Engineer: This site on the terminal repeat-encoded protein mixes exposed aromatic rings and backbone groups with acidic side chains. A binder has to cover the greasy parts while giving the polar ones partners to replace water. Our candidate is a nanobody, numbered sequentially rather than by an antibody scheme.

The target sequence is: MIKERITNILKRMTFEYFKVTEIDNNLPDMVEAEITNMITKQKHYIYFPYDMLERWYSYQNLKYNLVKEYILNNISEDYYSLKEDVWSNK

The starting nanobody is: QVQLVESGGGLVQAGGSLRLSCAASGRTYYIKVMGWFRQAPGKEREFVAAIKLKSGTTYYADSVKGRFTISRDNAKNTVYLQMNSLKPEDTAVYYCAAQVNYFNVRDEENYFYWGQGTQVTVSS

Analyst: The structures and effects here all come from a model that predicts structure, with no binding measurements behind them. At the start, the nanobody's CDR3 loop lies against target Tyr47, Tyr70 and Asn74, CDR2 meets target Glu77 and Asp78, and CDR1 reaches target Met30, Tyr47 and Trp87. Each variant is built on and compared with the baseline, the best design so far.

Engineer: What does Tyr102→Arg do in CDR3?

Analyst: It is predicted to diminish binding. The tyrosine rests against target Asn74, Glu77 and Asp78, hydrogen bonding to Asp78 and, through its backbone, to Asn74. Arginine might seem suited to those acids, but the variant cannot be placed reliably, which suggests that charge is no replacement for the ring.

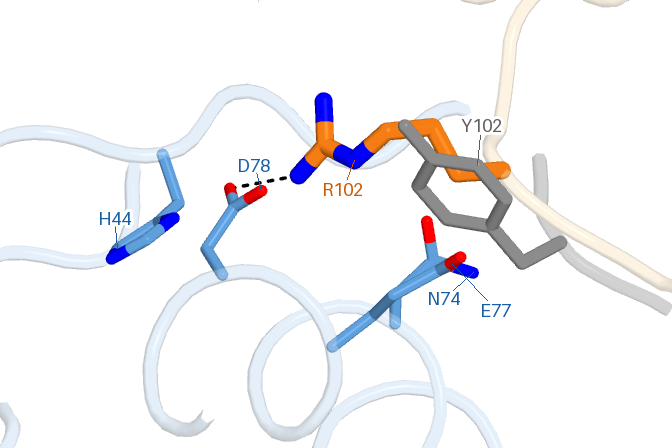
Tyr102→Arg, with the old side chain gray, the new one orange, and target His44, Asn74, Glu77 and Asp78 blue. Here and below, any dashes link polar atoms that lie close in one sampled model; the discussion ignores those that don't recur across predictions.

Engineer: And Tyr102→Gln?

Analyst: This is also expected to diminish binding, with no dependable docking arrangement. Glutamine can form hydrogen bonds but probably lacks the broad face needed against this target helix. Tyr102 stays.

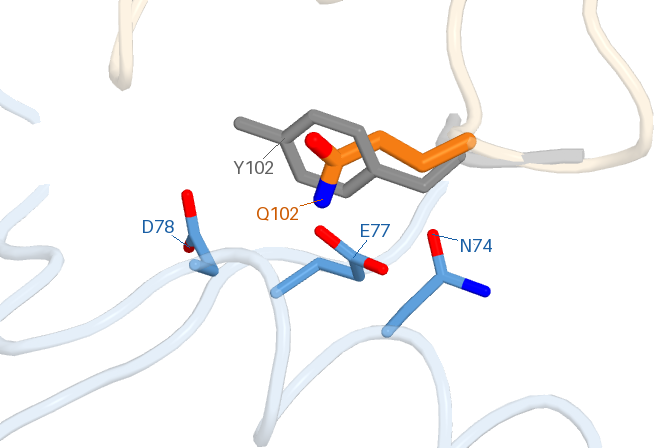
Tyr102→Gln laid onto the earlier pose, beside target Asn74, Glu77 and Asp78.

Engineer: What about Met34→Ile in CDR1?

Analyst: Predicted binding is essentially unchanged. Methionine only grazes target Trp87, and isoleucine makes no lasting contact. Elsewhere, binder Lys54 gains contact with target Leu82, while binder Glu109 loses its backbone hydrogen bond to target Arg55. The baseline keeps methionine.

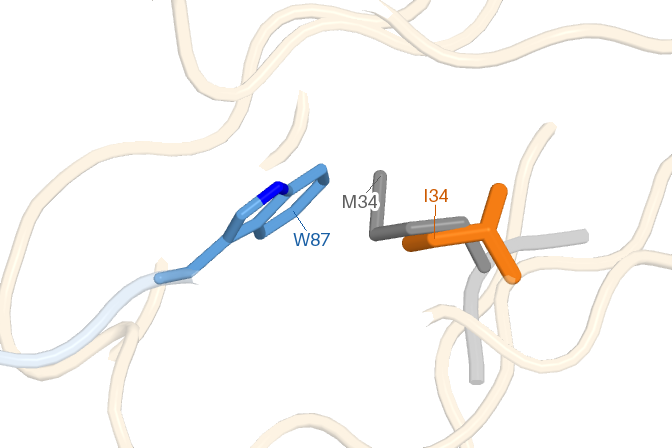
Met34→Ile near target Trp87.

Engineer: How does Phe103→Asn fare in CDR3?

Analyst: It is predicted to boost binding and becomes the baseline. Phenylalanine leans on target Tyr70, whereas asparagine hydrogen bonds to target Asn74. A small amide plausibly suits this partly polar spot better than a bulky ring.

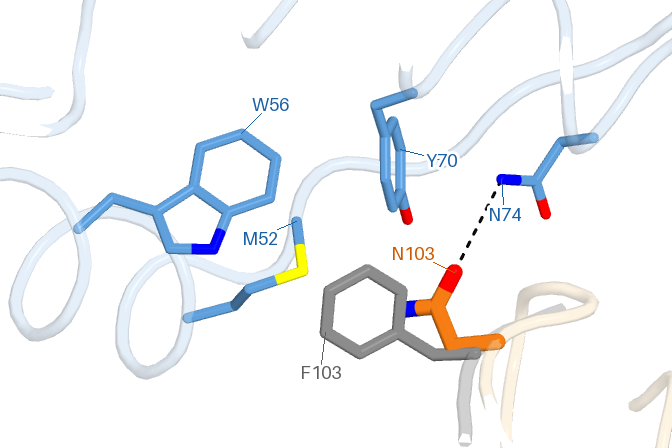
Phe103→Asn among target Met52, Trp56, Tyr70 and Asn74.

Engineer: Suppose we pair Lys54→Phe in CDR2 with Asn101→Phe in CDR3.

Analyst: The pair is computed to diminish binding and is dropped. In the baseline, Lys54 forms a salt bridge with target Asp78, and Asn101 hydrogen bonds to target Tyr70 and the backbone of target Tyr47. Phenylalanine side chains can do neither job, and the variant's placement is uncertain. Either substitution could be responsible.

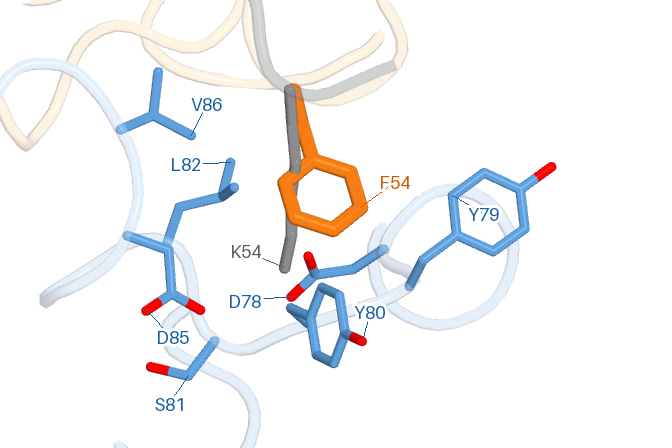
Lys54→Phe with nearby target residues, including Asp78, Ser81 and Leu82.

Engineer: What of Arg27→Phe with Ile31→Val, both in CDR1?

Analyst: Together they are predicted to diminish binding. Arg27 brushes target Leu27 and Pro28, and Ile31 sits against target Trp87, but neither replacement holds a contact. Binder Gln1 picks up target Pro28, yet the binder's framework residues Ala24 and Asn74 lose target Trp87. Uncovering that ring may be costly in this pose.

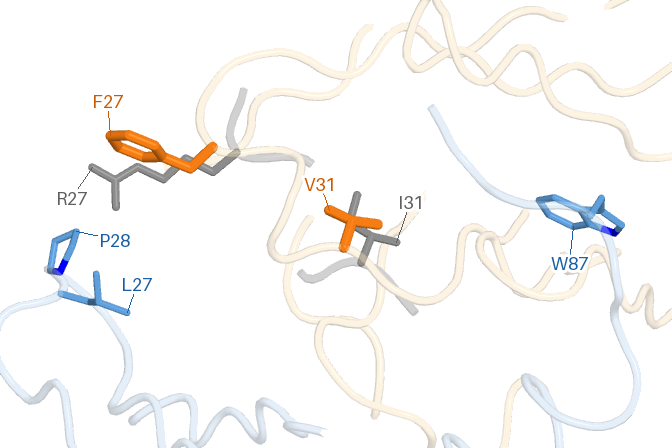
Arg27→Phe and Ile31→Val with target Leu27, Pro28 and Trp87.

Engineer: And Gly26→Tyr in the same loop?

Analyst: The model expects it to diminish binding. Neither residue steadily touches the target, so contacts do not explain this. The loop may need a backbone shape that glycine adopts more easily.

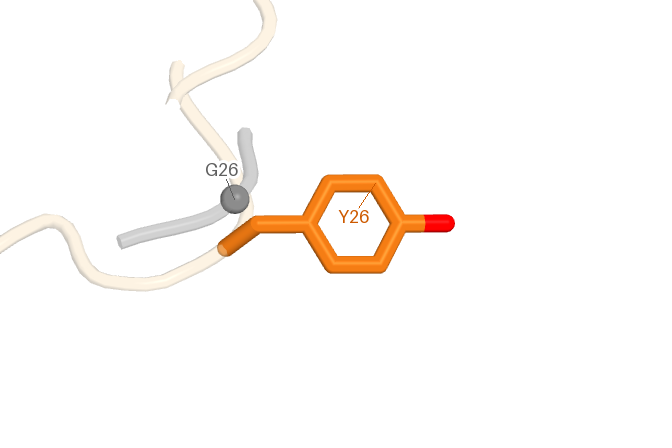
Gly26→Tyr, with no target residue close enough to draw.

Engineer: What happens with Tyr30→Arg in CDR1 plus Asn104→Arg in CDR3?

Analyst: They are predicted to boost binding greatly, and both enter the baseline. Binder Arg30 keeps the tyrosine's contact with target Tyr47 but not target Met30. Arg104 lies against target Asp85 and Ser88, where asparagine had no stable partner.

The nanobody also shifts, gaining hydrogen bonds from its Tyr59 to the target Leu82 backbone, its Asn103 to target Tyr70, and its Val105 backbone to target Asp85. Binder Ala24 and Ile31 leave target Trp87. Added positive charge may suit this acidic surface, but neither arginine can take the credit alone.

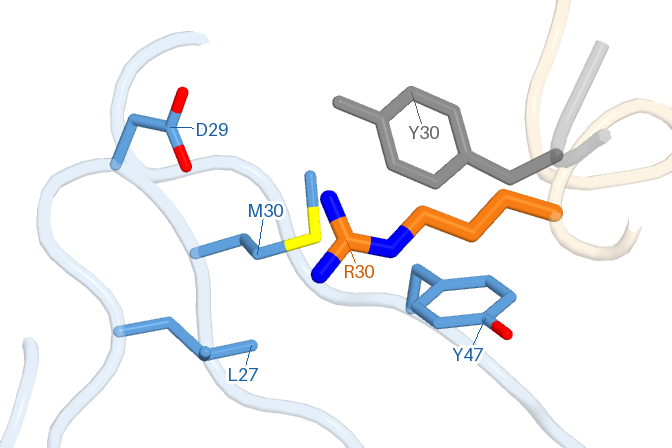
Tyr30→Arg beside target Leu27, Asp29, Met30 and Tyr47.

Engineer: How about restoring the tyrosine, Arg30→Tyr, alongside Asn101→Asp?

Analyst: That is expected to diminish binding. Tyr30 covers target Leu27 and Met30 as well as Tyr47. Asp101 keeps the hydrogen bond to target Tyr70 but loses the one to the target Tyr47 backbone, perhaps because aspartate lacks an amide donor. The pose moves, and the three newly gained hydrogen bonds disappear.

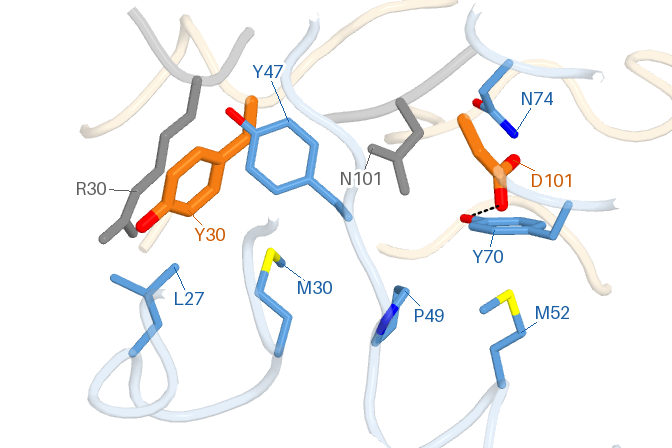
Arg30→Tyr and Asn101→Asp with target residues including Met30, Tyr47 and Tyr70.

Engineer: What does Lys32→Gly do in CDR1?

Analyst: It is predicted to diminish binding sharply. Lysine hydrogen bonds to the backbone of target Tyr45, and with glycine the model finds no convincing fit. Losing that long donor probably matters, though glycine could also loosen the loop.

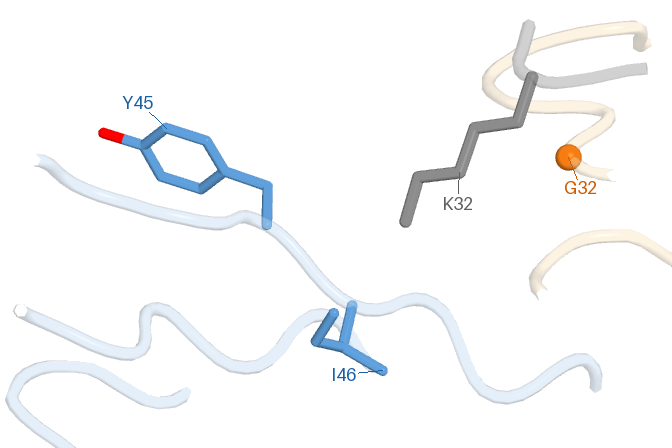
Lys32→Gly beside target Tyr45 and Ile46.

Engineer: And Arg30→Glu with Asn103→Ala?

Analyst: These are computed to diminish binding greatly. Glutamate still touches target Tyr47, but reverses the charge near an acidic target. Alanine gives up both the packing and the hydrogen bond that Asn103 makes with target Tyr70. The two possible costs cannot be separated here.

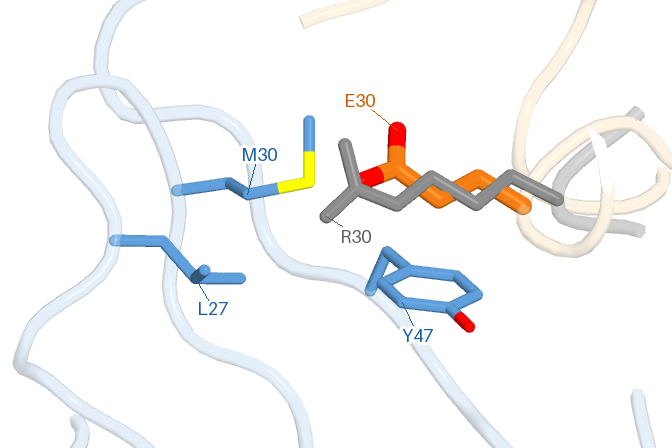
Arg30→Glu near target Leu27, Met30 and Tyr47.

Engineer: Within CDR3, what about Tyr102→Ser and Arg104→Ile?

Analyst: The combination is predicted to diminish binding severely, leaving no trustworthy pose. It removes the ring that meets target Asn74, Glu77, Asp78 and Trp87, along with the arginine beside target Asp85 and Ser88. Serine is probably too short, and isoleucine offers an acid no polar partner.

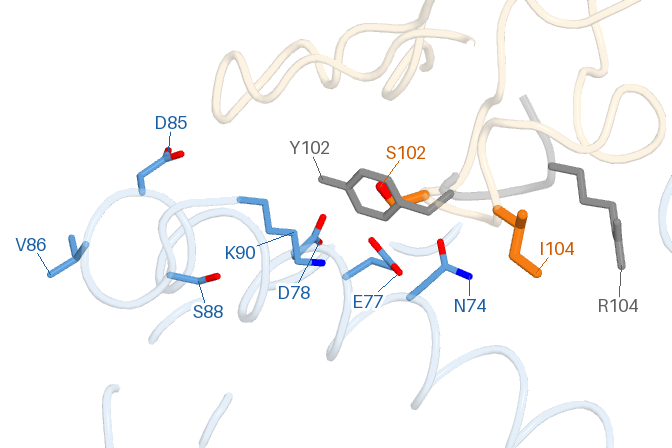
Tyr102→Ser and Arg104→Ile with target residues including Asn74, Asp78, Asp85 and Ser88.

Engineer: What does Asn101→Thr do by itself?

Analyst: It is expected to diminish binding greatly. Threonine touches target Pro49 and Tyr70 but makes neither of asparagine's hydrogen bonds. As the pose shifts, binder Tyr102 loses its bond to target Asn74, and binder Asn103 its bond to target Tyr70. The amide's reach and geometry seem to hold this stretch of CDR3 in place.

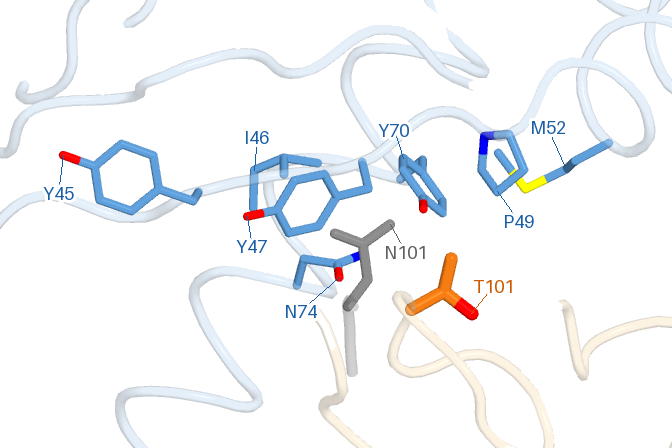
Asn101→Thr among target residues including Tyr47, Pro49, Tyr70 and Asn74.

Engineer: And Asn101→Tyr together with Asn103→Ile?

Analyst: The prediction is that they diminish binding steeply. Both asparagines hydrogen bond to target Tyr70, and without them the nanobody has no well-defined position. Larger, greasier side chains apparently cannot stand in for that polar network.

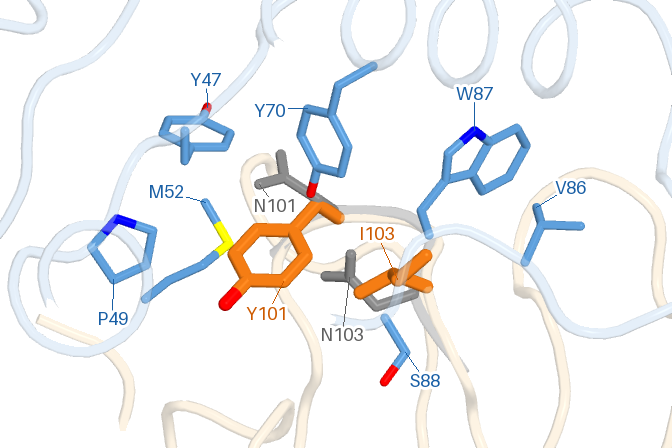
Asn101→Tyr and Asn103→Ile laid onto the earlier pose, with target residues including Tyr47, Tyr70 and Trp87.

Engineer: How does Arg30→Tyr fare with Val105→Pro in CDR3?

Analyst: This variant is predicted to diminish binding. Tyrosine regains target Met30, but proline has no backbone NH to donate, and valine's hydrogen bond to target Asp85 is gone. The pose shifts, and binder Tyr59 loses its bond to target Leu82. Proline is a plausible cause, though not an isolated one.

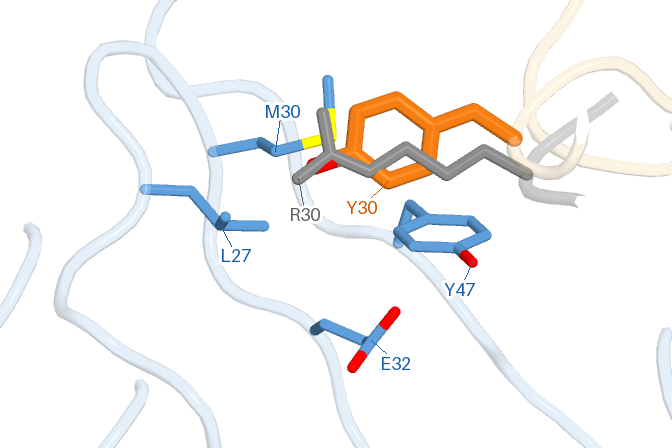
Arg30→Tyr beside target Leu27, Met30, Glu32 and Tyr47.

Engineer: What if Asn101→Tyr comes with Asn103→Met?

Analyst: They are modelled to diminish binding greatly. Tyrosine contacts target Pro49, Met52 and Tyr70, and methionine also rests on target Tyr70, but the asparagines' hydrogen bonds vanish. The repositioned binder gains a salt bridge from its Lys32 to target Asp78 while losing bonds to target Leu82 and Asp85. Hydrophobic contact appears to be a poor trade here.

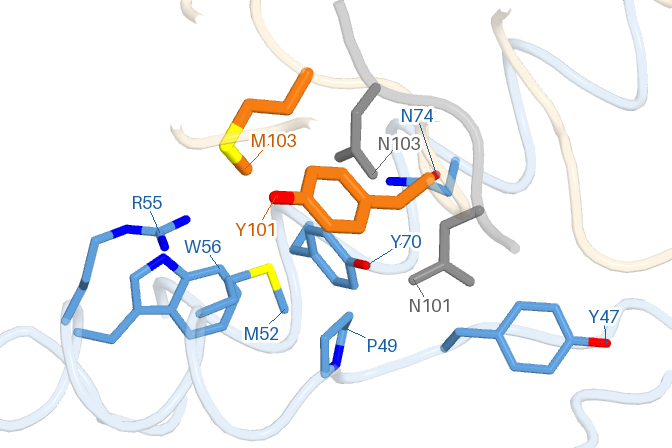
Asn101→Tyr and Asn103→Met among target residues including Pro49, Met52 and Tyr70.

Engineer: In CDR1, what about Tyr29→Gly with Arg30→Lys?

Analyst: That pair is predicted to diminish binding heavily. Binder position 29 only skims the target either way, and lysine keeps target Tyr47 while adding Met30. However, binder Ala24, Thr28 and Ile31 settle onto target Trp87, and the hydrogen bonds to target Leu82 and Asp85 break. The change of pose may matter more than the local contacts.

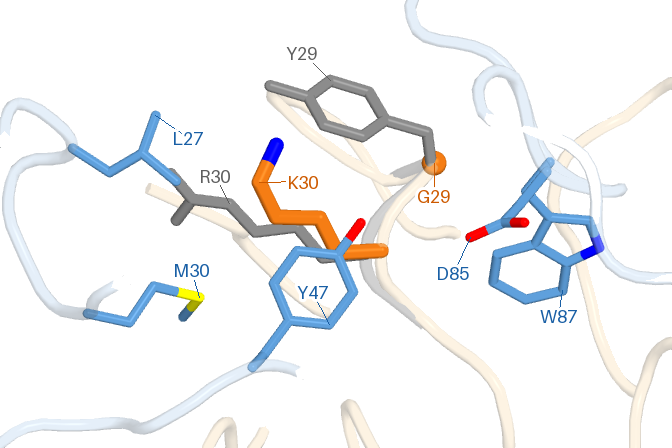
Tyr29→Gly and Arg30→Lys, with the old binder laid onto the new pose, near target residues including Tyr47, Asp85 and Trp87.

Engineer: And Tyr29→His with Ser55→His in CDR2?

Analyst: These are expected to boost binding, and both join the baseline. His29, like tyrosine, hardly reaches target Tyr47. His55 exchanges serine's hydrogen bond to target Ser81 for one to the target Asp78 backbone, while lying against Ser81. That makes it the likelier contributor, although neither histidine appears alone.

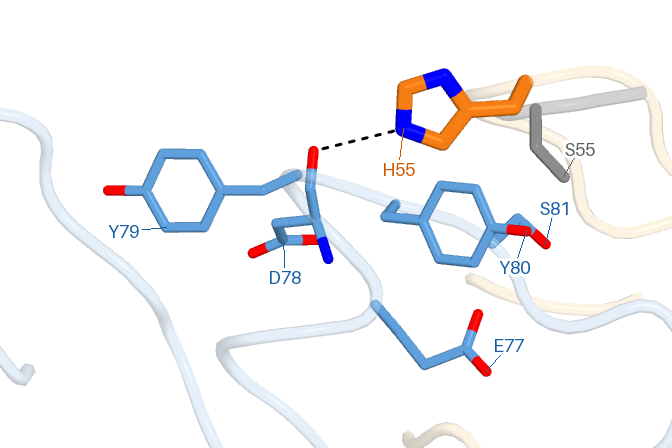
Ser55→His beside target Glu77, Asp78, Tyr79, Tyr80 and Ser81.

Engineer: What does Asn110→Leu do in CDR3?

Analyst: It leaves predicted binding about level, so asparagine stays. Both residues make only glancing contact with target Arg55. CDR2 loses hydrogen bonds to the target Leu82 backbone while binder His55 gains contact with target Tyr80 and binder Arg30 with target Met30, changes that may roughly cancel.

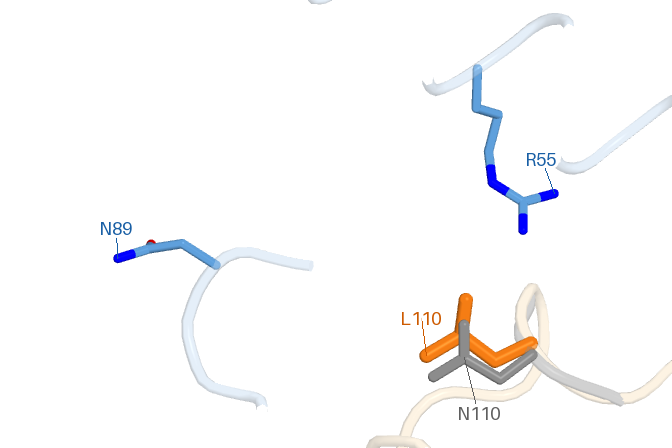
Asn110→Leu near target Arg55 and Asn89.

Engineer: Which design comes out best overall?

Analyst: The one carrying Tyr29→His, Tyr30→Arg, Ser55→His, Phe103→Asn and Asn104→Arg. Together they are predicted to boost binding greatly over the start, and the interface is modelled with confidence.

Its sequence is: QVQLVESGGGLVQAGGSLRLSCAASGRTHRIKVMGWFRQAPGKEREFVAAIKLKHGTTYYADSVKGRFTISRDNAKNTVYLQMNSLKPEDTAVYYCAAQVNYNRVRDEENYFYWGQGTQVTVSS

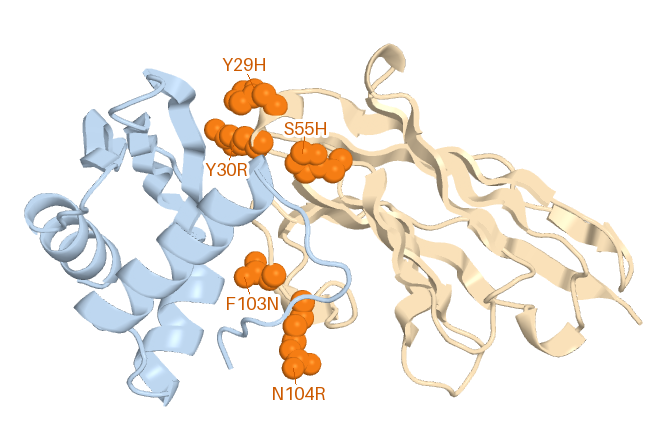
The whole final complex, with the target pale blue, the binder pale orange and the side chains that differ from the start as orange spheres.

Engineer: So what does this target want from a binder?

Analyst: The predictions favor a precise polar core in CDR3. Small amides at binder positions 101 and 103 bond to target Tyr70, with Asn101 also holding the target Tyr47 backbone. Tyrosine at binder position 102 covers the helix at target Asn74 and Glu77 and bonds to Asp78.

Around that core, they favor binder Lys32 reaching the target Tyr45 backbone, arginines at binder positions 30 and 104 as a pair, and a backbone NH at binder position 105 for target Asp85. In CDR2, the preferred design presents Lys52, Lys54, His55 and Tyr59 as polar partners for the target stretch from Glu77 to Leu82.

They disfavor replacing binder Asn101 even with similarly sized residues, removing the ring of Tyr102 or the side chain of Lys32, and putting tyrosine in place of Gly26. Extra hydrophobic contact with target Met30, Pro49 or Trp87 is not favored when it comes at the cost of the hydrogen bond network.